User: How can a small protein grip a mostly helical surface where tyrosines and methionines lie among charged side chains, so that covering the greasy parts also means accommodating the charges? The target is bacterial glutamyl-tRNA amidotransferase, and the design is an 84-residue minibinder.

Target: MNESLKDNVSKQIMAAMKAKDKIRLNALRYLKKLFIENDTAKKQQAEIDIVISYAKKMKDSIAMYPEGSDQRRDIEAEVVVLNEFLPQALTTEEVQTMIDEAKAKLENPNMGSLMKELSGPTKGRFEGRELSKMVQEALK

Starting binder: PTRREAQRRLRRELREILRENGISSRARYDILKQFDEDFDQFLRNGFNNEEKSGDAFLFYFFRKISPYGLTERDYRRLRRVLRR

Reply: Binder helix 3 lies across the site, with helix 2 near target M64 and P66, and helix 4 beginning near target E37. Every structure and binding effect here is computed, not measured. Each mutant makes replacements in the incumbent, the best binder so far.

User: R63 in helix 3 touches target Y30, hydrogen-bonds to Y54 and forms a salt bridge with E78. Does R63V gain or lose affinity?

Reply: Neither; predicted affinity is conserved, and the starting design stays. Valine keeps only the Y30 contact, while binder Y60 gains a hydrogen bond to target E78, which may compensate.

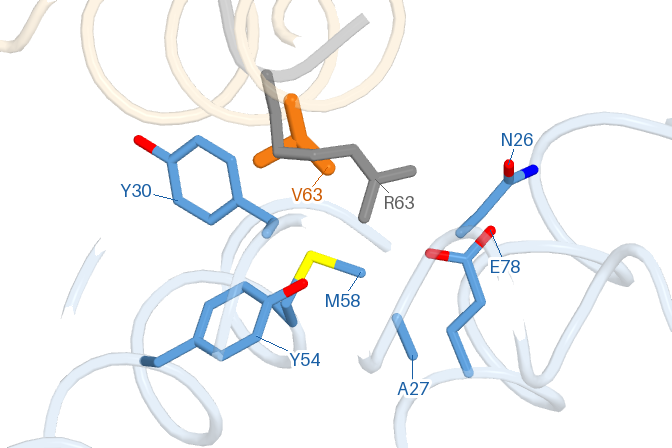
R63V near target Y30, Y54 and E78, with the old side chain gray, the new one orange and target residues blue. Throughout, dashed lines are the polar contacts of just the one model drawn; the text goes by what most predictions agree on, which may be fewer bonds.

User: Loop residue F47 rests against target A63 and M64. Does F47I/R63S, which also replaces that arginine, leave binding unchanged?

Reply: No, predicted binding drops sharply. No reliable bound arrangement emerges, so contacts cannot show which replacement is responsible.

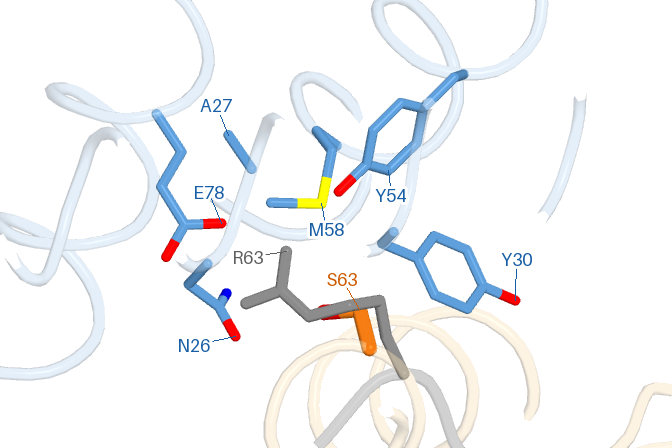
R63S near target Y30, Y54 and E78.

User: Loop residue L70 has a backbone hydrogen bond with target K33. Is L70H expected to enhance or reduce affinity?

Reply: It is expected to reduce it. Histidine touches K33 without that bond, the binder shifts, and helix 2 loses contacts with target M64, Y65 and P66. The loop may help position the whole binder.

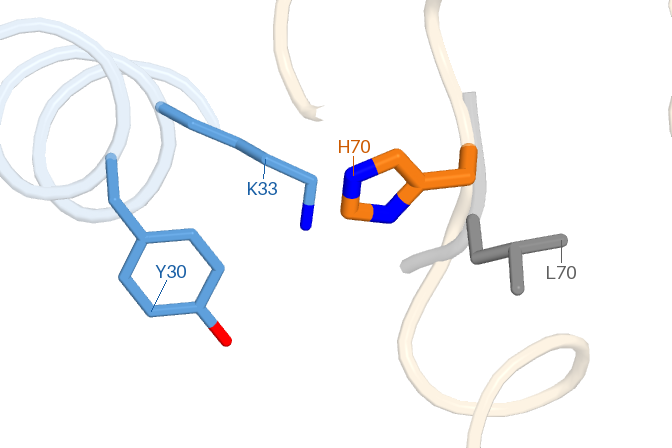
L70H beside target Y30 and K33.

User: A56 in helix 3 sits against target D60 and M64, with a backbone hydrogen bond to S61. True or false: A56V/L70E, again changing that loop leucine, would favor binding.

Reply: False; it is predicted to disfavor binding strongly. The binder cannot be placed with confidence. Branched valine may crowd a tight spot, though the glutamate could also be responsible.

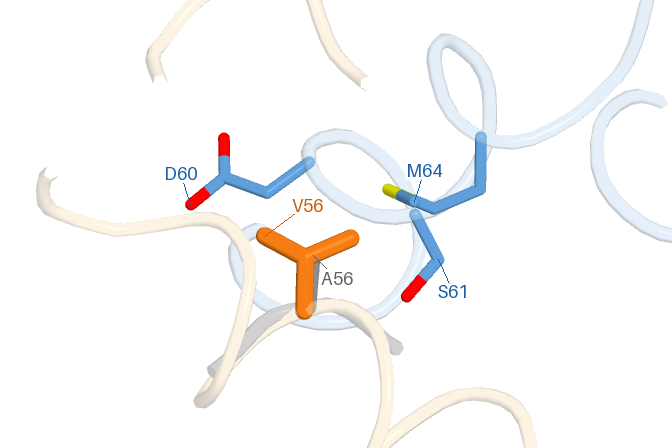
A56V overlaid on the earlier design's pose, near target D60, S61 and M64.

User: F59 in helix 3 nestles among target Y30, Y54, K57 and M58. Where does A56F/F59L land relative to the incumbent?

Reply: Far below it in the predictions, with no dependable docking. Added bulk at 56, a less well filled pocket at 59, or both could explain this.

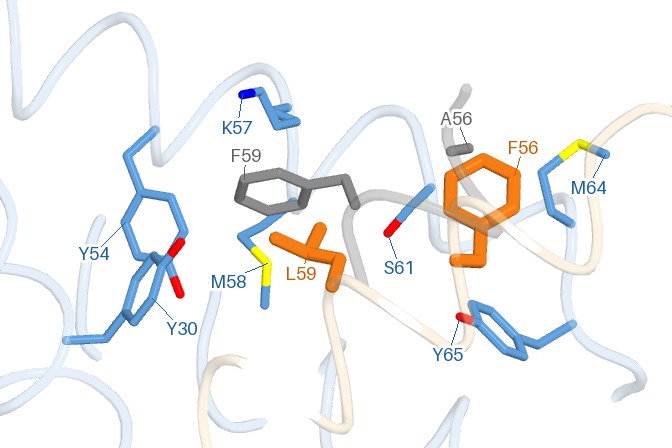
A56F/F59L with target Y30, Y54, M58 and M64.

User: N45 in helix 2 hydrogen-bonds to the backbone of target M64 and touches P66. Is it correct that N45F outperforms the incumbent?

Reply: Yes, it is predicted to bind better and becomes the incumbent. The ring lies across target M64, Y65 and P66, and covering this nonpolar patch probably outweighs the lost hydrogen bond.

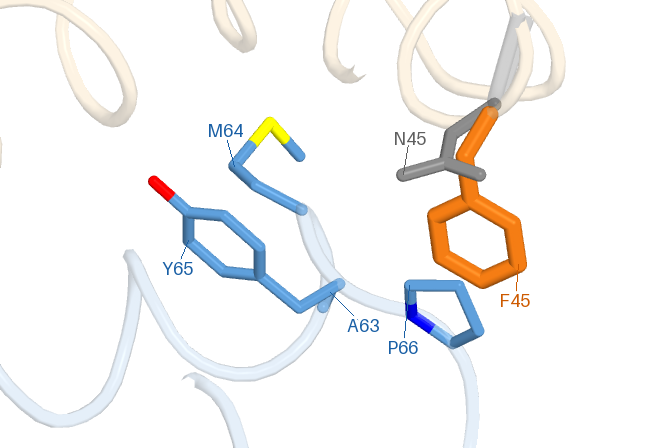
N45F beside target M64, Y65 and P66.

User: Loop residue T71 grazes target K33 and E37. Does T71S gain or lose affinity?

Reply: Neither, as modelled, so it is not kept. Serine grazes the same pair, suggesting that threonine's methyl group adds little.

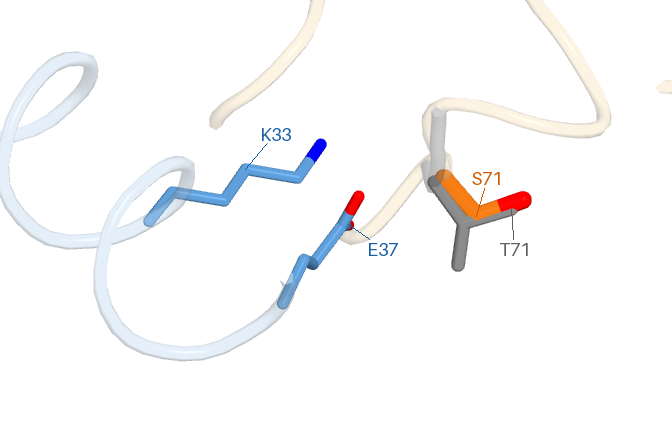
T71S near target K33 and E37.

User: D38 in helix 2 brushes target Q71. E72 in helix 4 has a backbone hydrogen bond with target E37, despite their like charges. Does D38A/E72K leave binding unchanged?

Reply: No, predicted binding goes down. A38 makes no lasting contact and K72 scarcely reaches E37. An opposite charge does not guarantee a salt bridge, although either replacement could cause the loss.

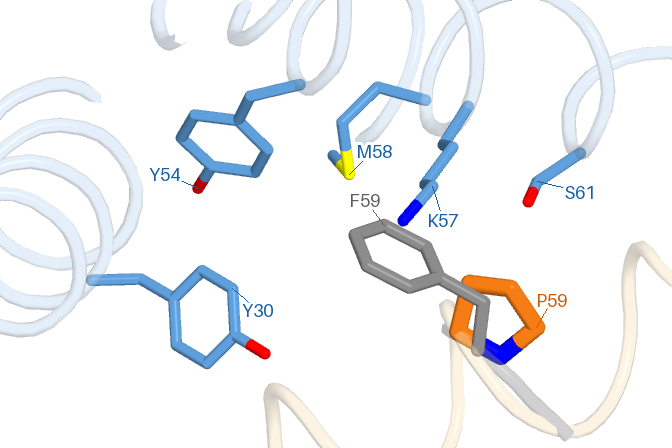
F59P overlaid on the earlier design's pose, near target Y30, Y54, K57 and M58.

User: Is N49P/F59P expected to enhance or reduce affinity? Loop residue N49 has no regular target partner, while F59 fills the pocket by target Y30 and Y54.

Reply: It is expected to reduce it greatly, and no convincing complex forms. Proline at 59 removes the ring and probably disrupts helix 3, though its effect is not isolated.

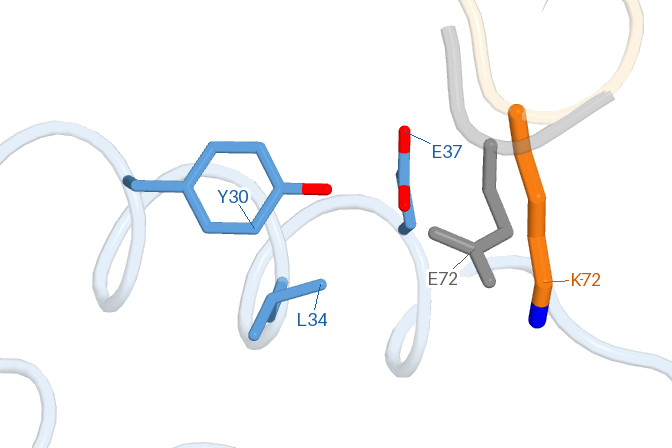
E72K near target Y30, L34 and E37.

User: L70 and E72 have backbone hydrogen bonds with target K33 and E37. True or false: L70M/E72L would favor binding.

Reply: False; computed binding weakens. M70 keeps its bond and L72 meets target Y30, L34 and E37, but the binder shifts, and its Q41, F42 and S53 lose contacts around target M64 and Y65. Local gains may cost fit elsewhere.

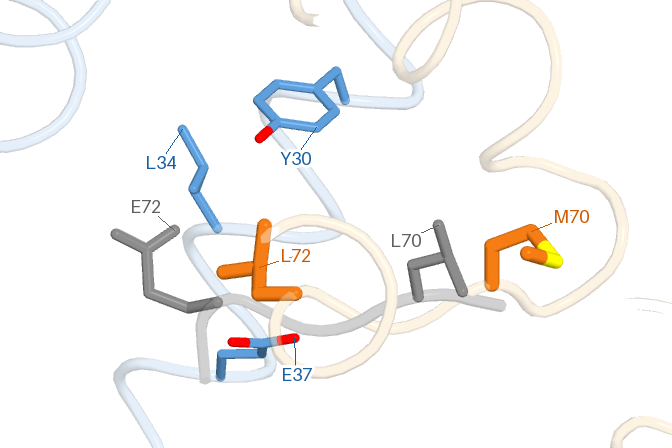
L70M/E72L with target Y30, L34 and E37.

User: Loop residue G46 skims target M64, and F62 in helix 3 skims target Y30. Where does G46E/F62M land?

Reply: Far below the incumbent in predicted binding. Neither new residue engages the target consistently, and the contacts do not explain so large a loss.

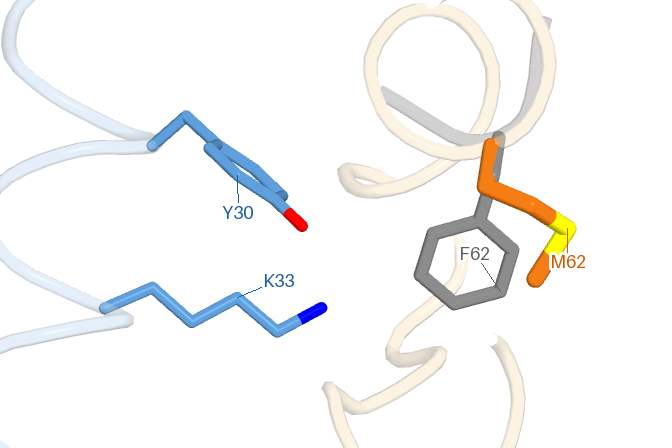
F62M near target Y30 and K33.

User: In helix 3, S53 rests on target M64, which F57 only just reaches. Is it correct that S53A/F57W outperforms the incumbent?

Reply: Yes, predicted binding improves, and both replacements are carried forward. A53 and W57 both press against M64, although binder Q41 leaves target Y65. A nonpolar alanine and a broader ring plausibly suit methionine, but neither earns the credit alone.

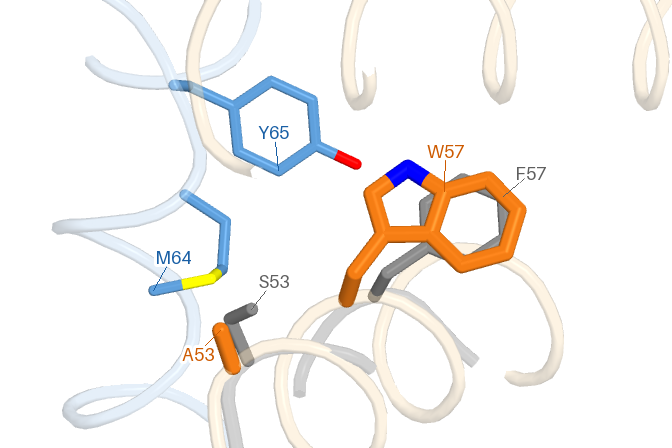
S53A/F57W beside target M64 and Y65.

User: K64 in helix 3 has no persistent target contact, and E72 still sits near the negative charge of target E37. Does K64R/E72Q gain or lose affinity?

Reply: It gains predicted affinity and becomes the incumbent. Q72 hydrogen-bonds to target Y30, contacts L34 and E37, and has a backbone hydrogen bond with E37. R64 only brushes target Y65 and Q71. Removing repulsion while keeping a polar group is a plausible reason, though arginine may contribute.

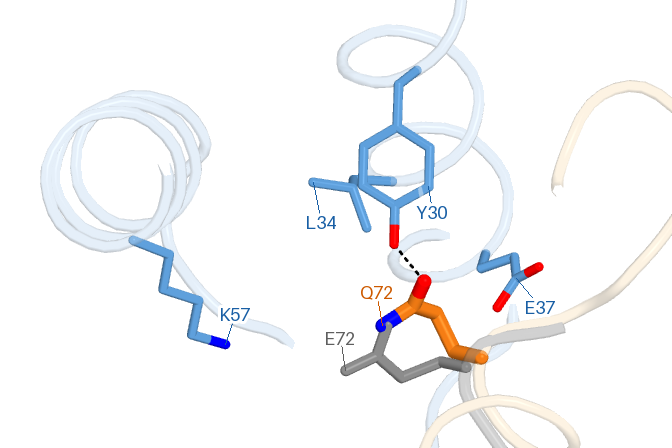
E72Q with target Y30, L34 and E37.

User: S66 in helix 3 touches target Y30 and has a backbone hydrogen bond with K33. R63 contacts target N26, Y30, Y54 and E78. Does R63V/S66A leave binding unchanged?

Reply: Yes, it is essentially unchanged as modelled, so the incumbent stays. V63, A66 and binder F62 all lie against target Y30, and A66 also meets K33. Nonpolar contact may offset the lost polar bonds.

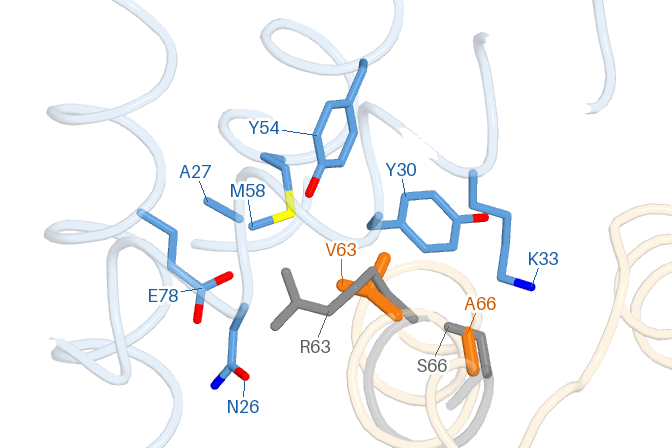
R63V/S66A near target Y30, K33, Y54 and E78.

User: R4 in helix 1 has no stable partner on the target. Is R4A expected to enhance or reduce affinity?

Reply: It is expected to do neither and is not kept. Alanine also stays off the interface, which probably explains the indifference.

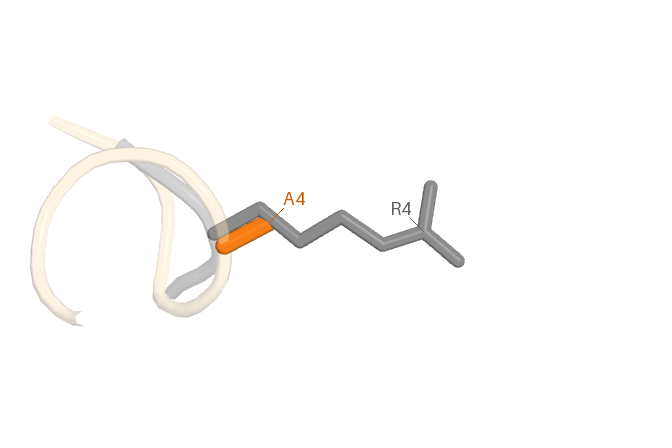
R4A, with no target residue close enough to draw.

User: True or false: R63I/S66Y, replacing those two helix 3 residues against target Y30, would favor binding.

Reply: False; predicted binding falls steeply. I63 contacts target Y30, Y54 and M58. Y66 contacts target R29, Y30 and K33 and hydrogen-bonds to the backbone there, while binder A56 loses target D60. Since valine and alanine are tolerated, tyrosine's bulk is a suspect, but the contacts do not settle it.

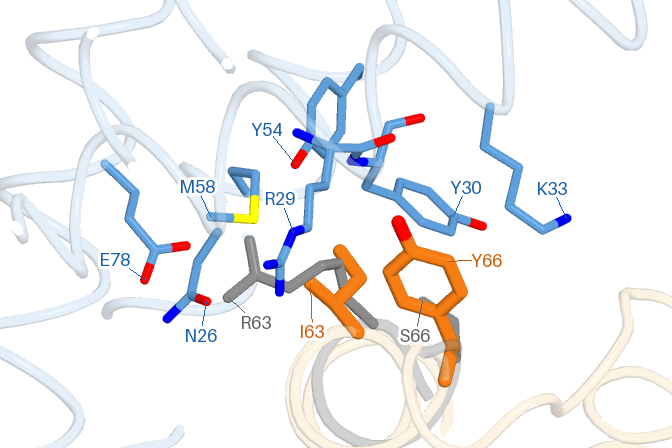
R63I/S66Y with target R29, Y30, K33, Y54 and M58.

User: F61 in helix 3 lightly touches target Y65, and F59 spans target Y30, Y54, K57 and M58. Where does F59L/F61Y land?

Reply: Far below the incumbent, by prediction. L59 loses K57 and M58, Y61 makes no lasting contact, and binder F45 and A53 leave target M64. Leucine may underfill the pocket, consistent with the earlier F59L mutant, though neither isolates it.

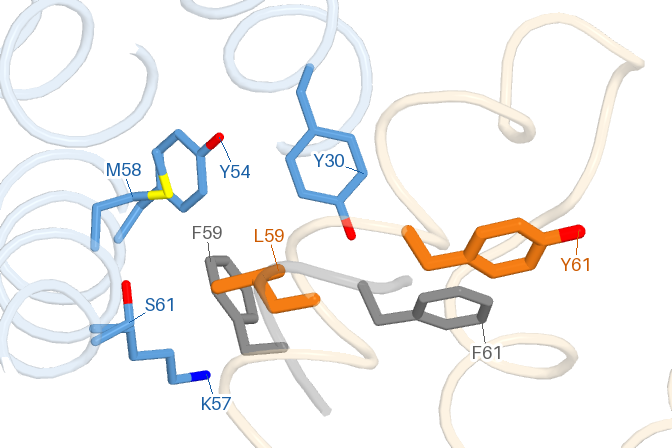
F59L/F61Y near target Y30, Y54, K57 and M58.

User: Loop residue E50 has no regular target contact, while R63 pairs with target E78. Is it correct that E50K/R63E outperforms the incumbent?

Reply: No, it is predicted to underperform badly, with no trustworthy placement. Glutamate at 63 would probably repel target E78, although E50K may also matter.

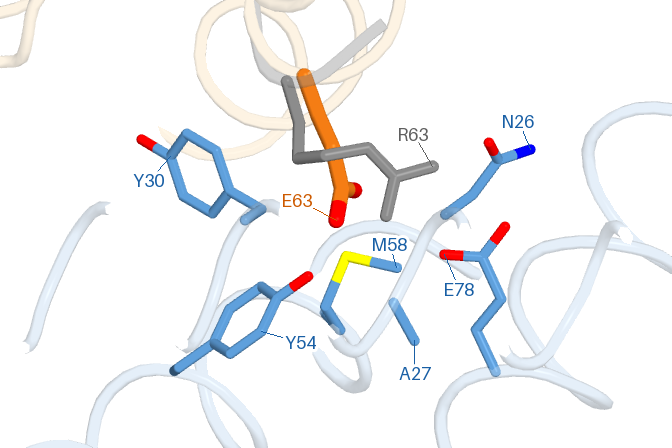
R63E overlaid on the earlier design's pose, near target Y30, Y54 and E78.

User: F45 covers target M64, Y65 and P66, and R63 bonds to target Y54 and E78. Does F45V/R63F gain or lose affinity?

Reply: Neither; computed affinity is conserved, and the incumbent stays. V45 merely grazes target A63 and M64, while F63 spreads over target N26, A27, Y30, Y54, M58 and E78. A loss at 45 may cancel a gain at 63.

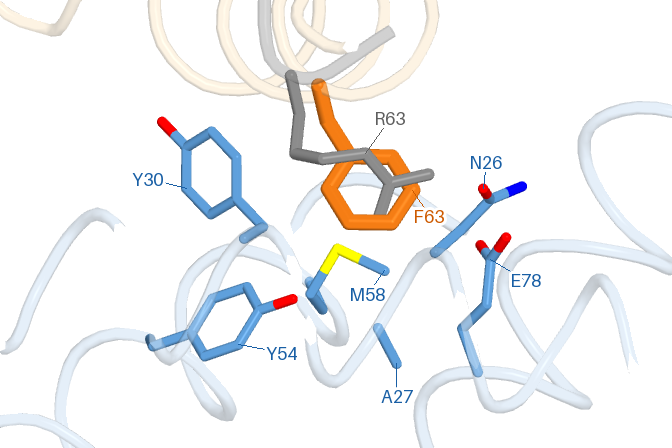
R63F with target N26, A27, Y30, Y54, M58 and E78.

User: Which design is best overall?

Reply: The one carrying N45F/S53A/F57W/K64R/E72Q. It is predicted to bind far better than the start, with a confidently modelled interface.

Final binder: PTRREAQRRLRRELREILRENGISSRARYDILKQFDEDFDQFLRFGFNNEEKAGDAWLFYFFRRISPYGLTQRDYRRLRRVLRR

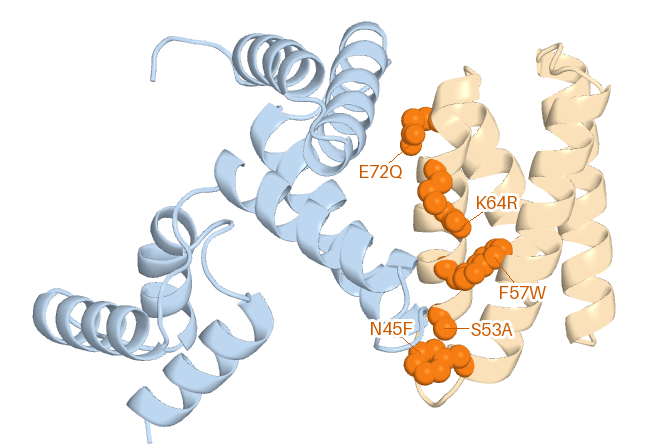
The final complex, with the target pale blue, the binder pale orange and side chains that differ from the start as orange spheres.

User: What does this target want from a binder?

Reply: The predictions favor nonpolar cover around target M64, Y65 and P66, supplied by binder aromatics at 45 and 57 and alanines at 53 and 56. Binder F59 fills the pocket of target Y30, Y54, K57 and M58, with binder Y60 alongside on target M58, Y65 and I75. Near target K33 and E37, they favor a small residue at 66, leucine at 70 and neutral, polar glutamine at 72. Position 63 tolerates arginine, valine and, in one combination, phenylalanine, so its salt bridge appears optional.

They disfavor histidine at 70 and, on the less certain evidence of paired replacements, bulk at 56 or 66, loss of the ring at 59, proline in helix 3 and a negative charge facing target E78.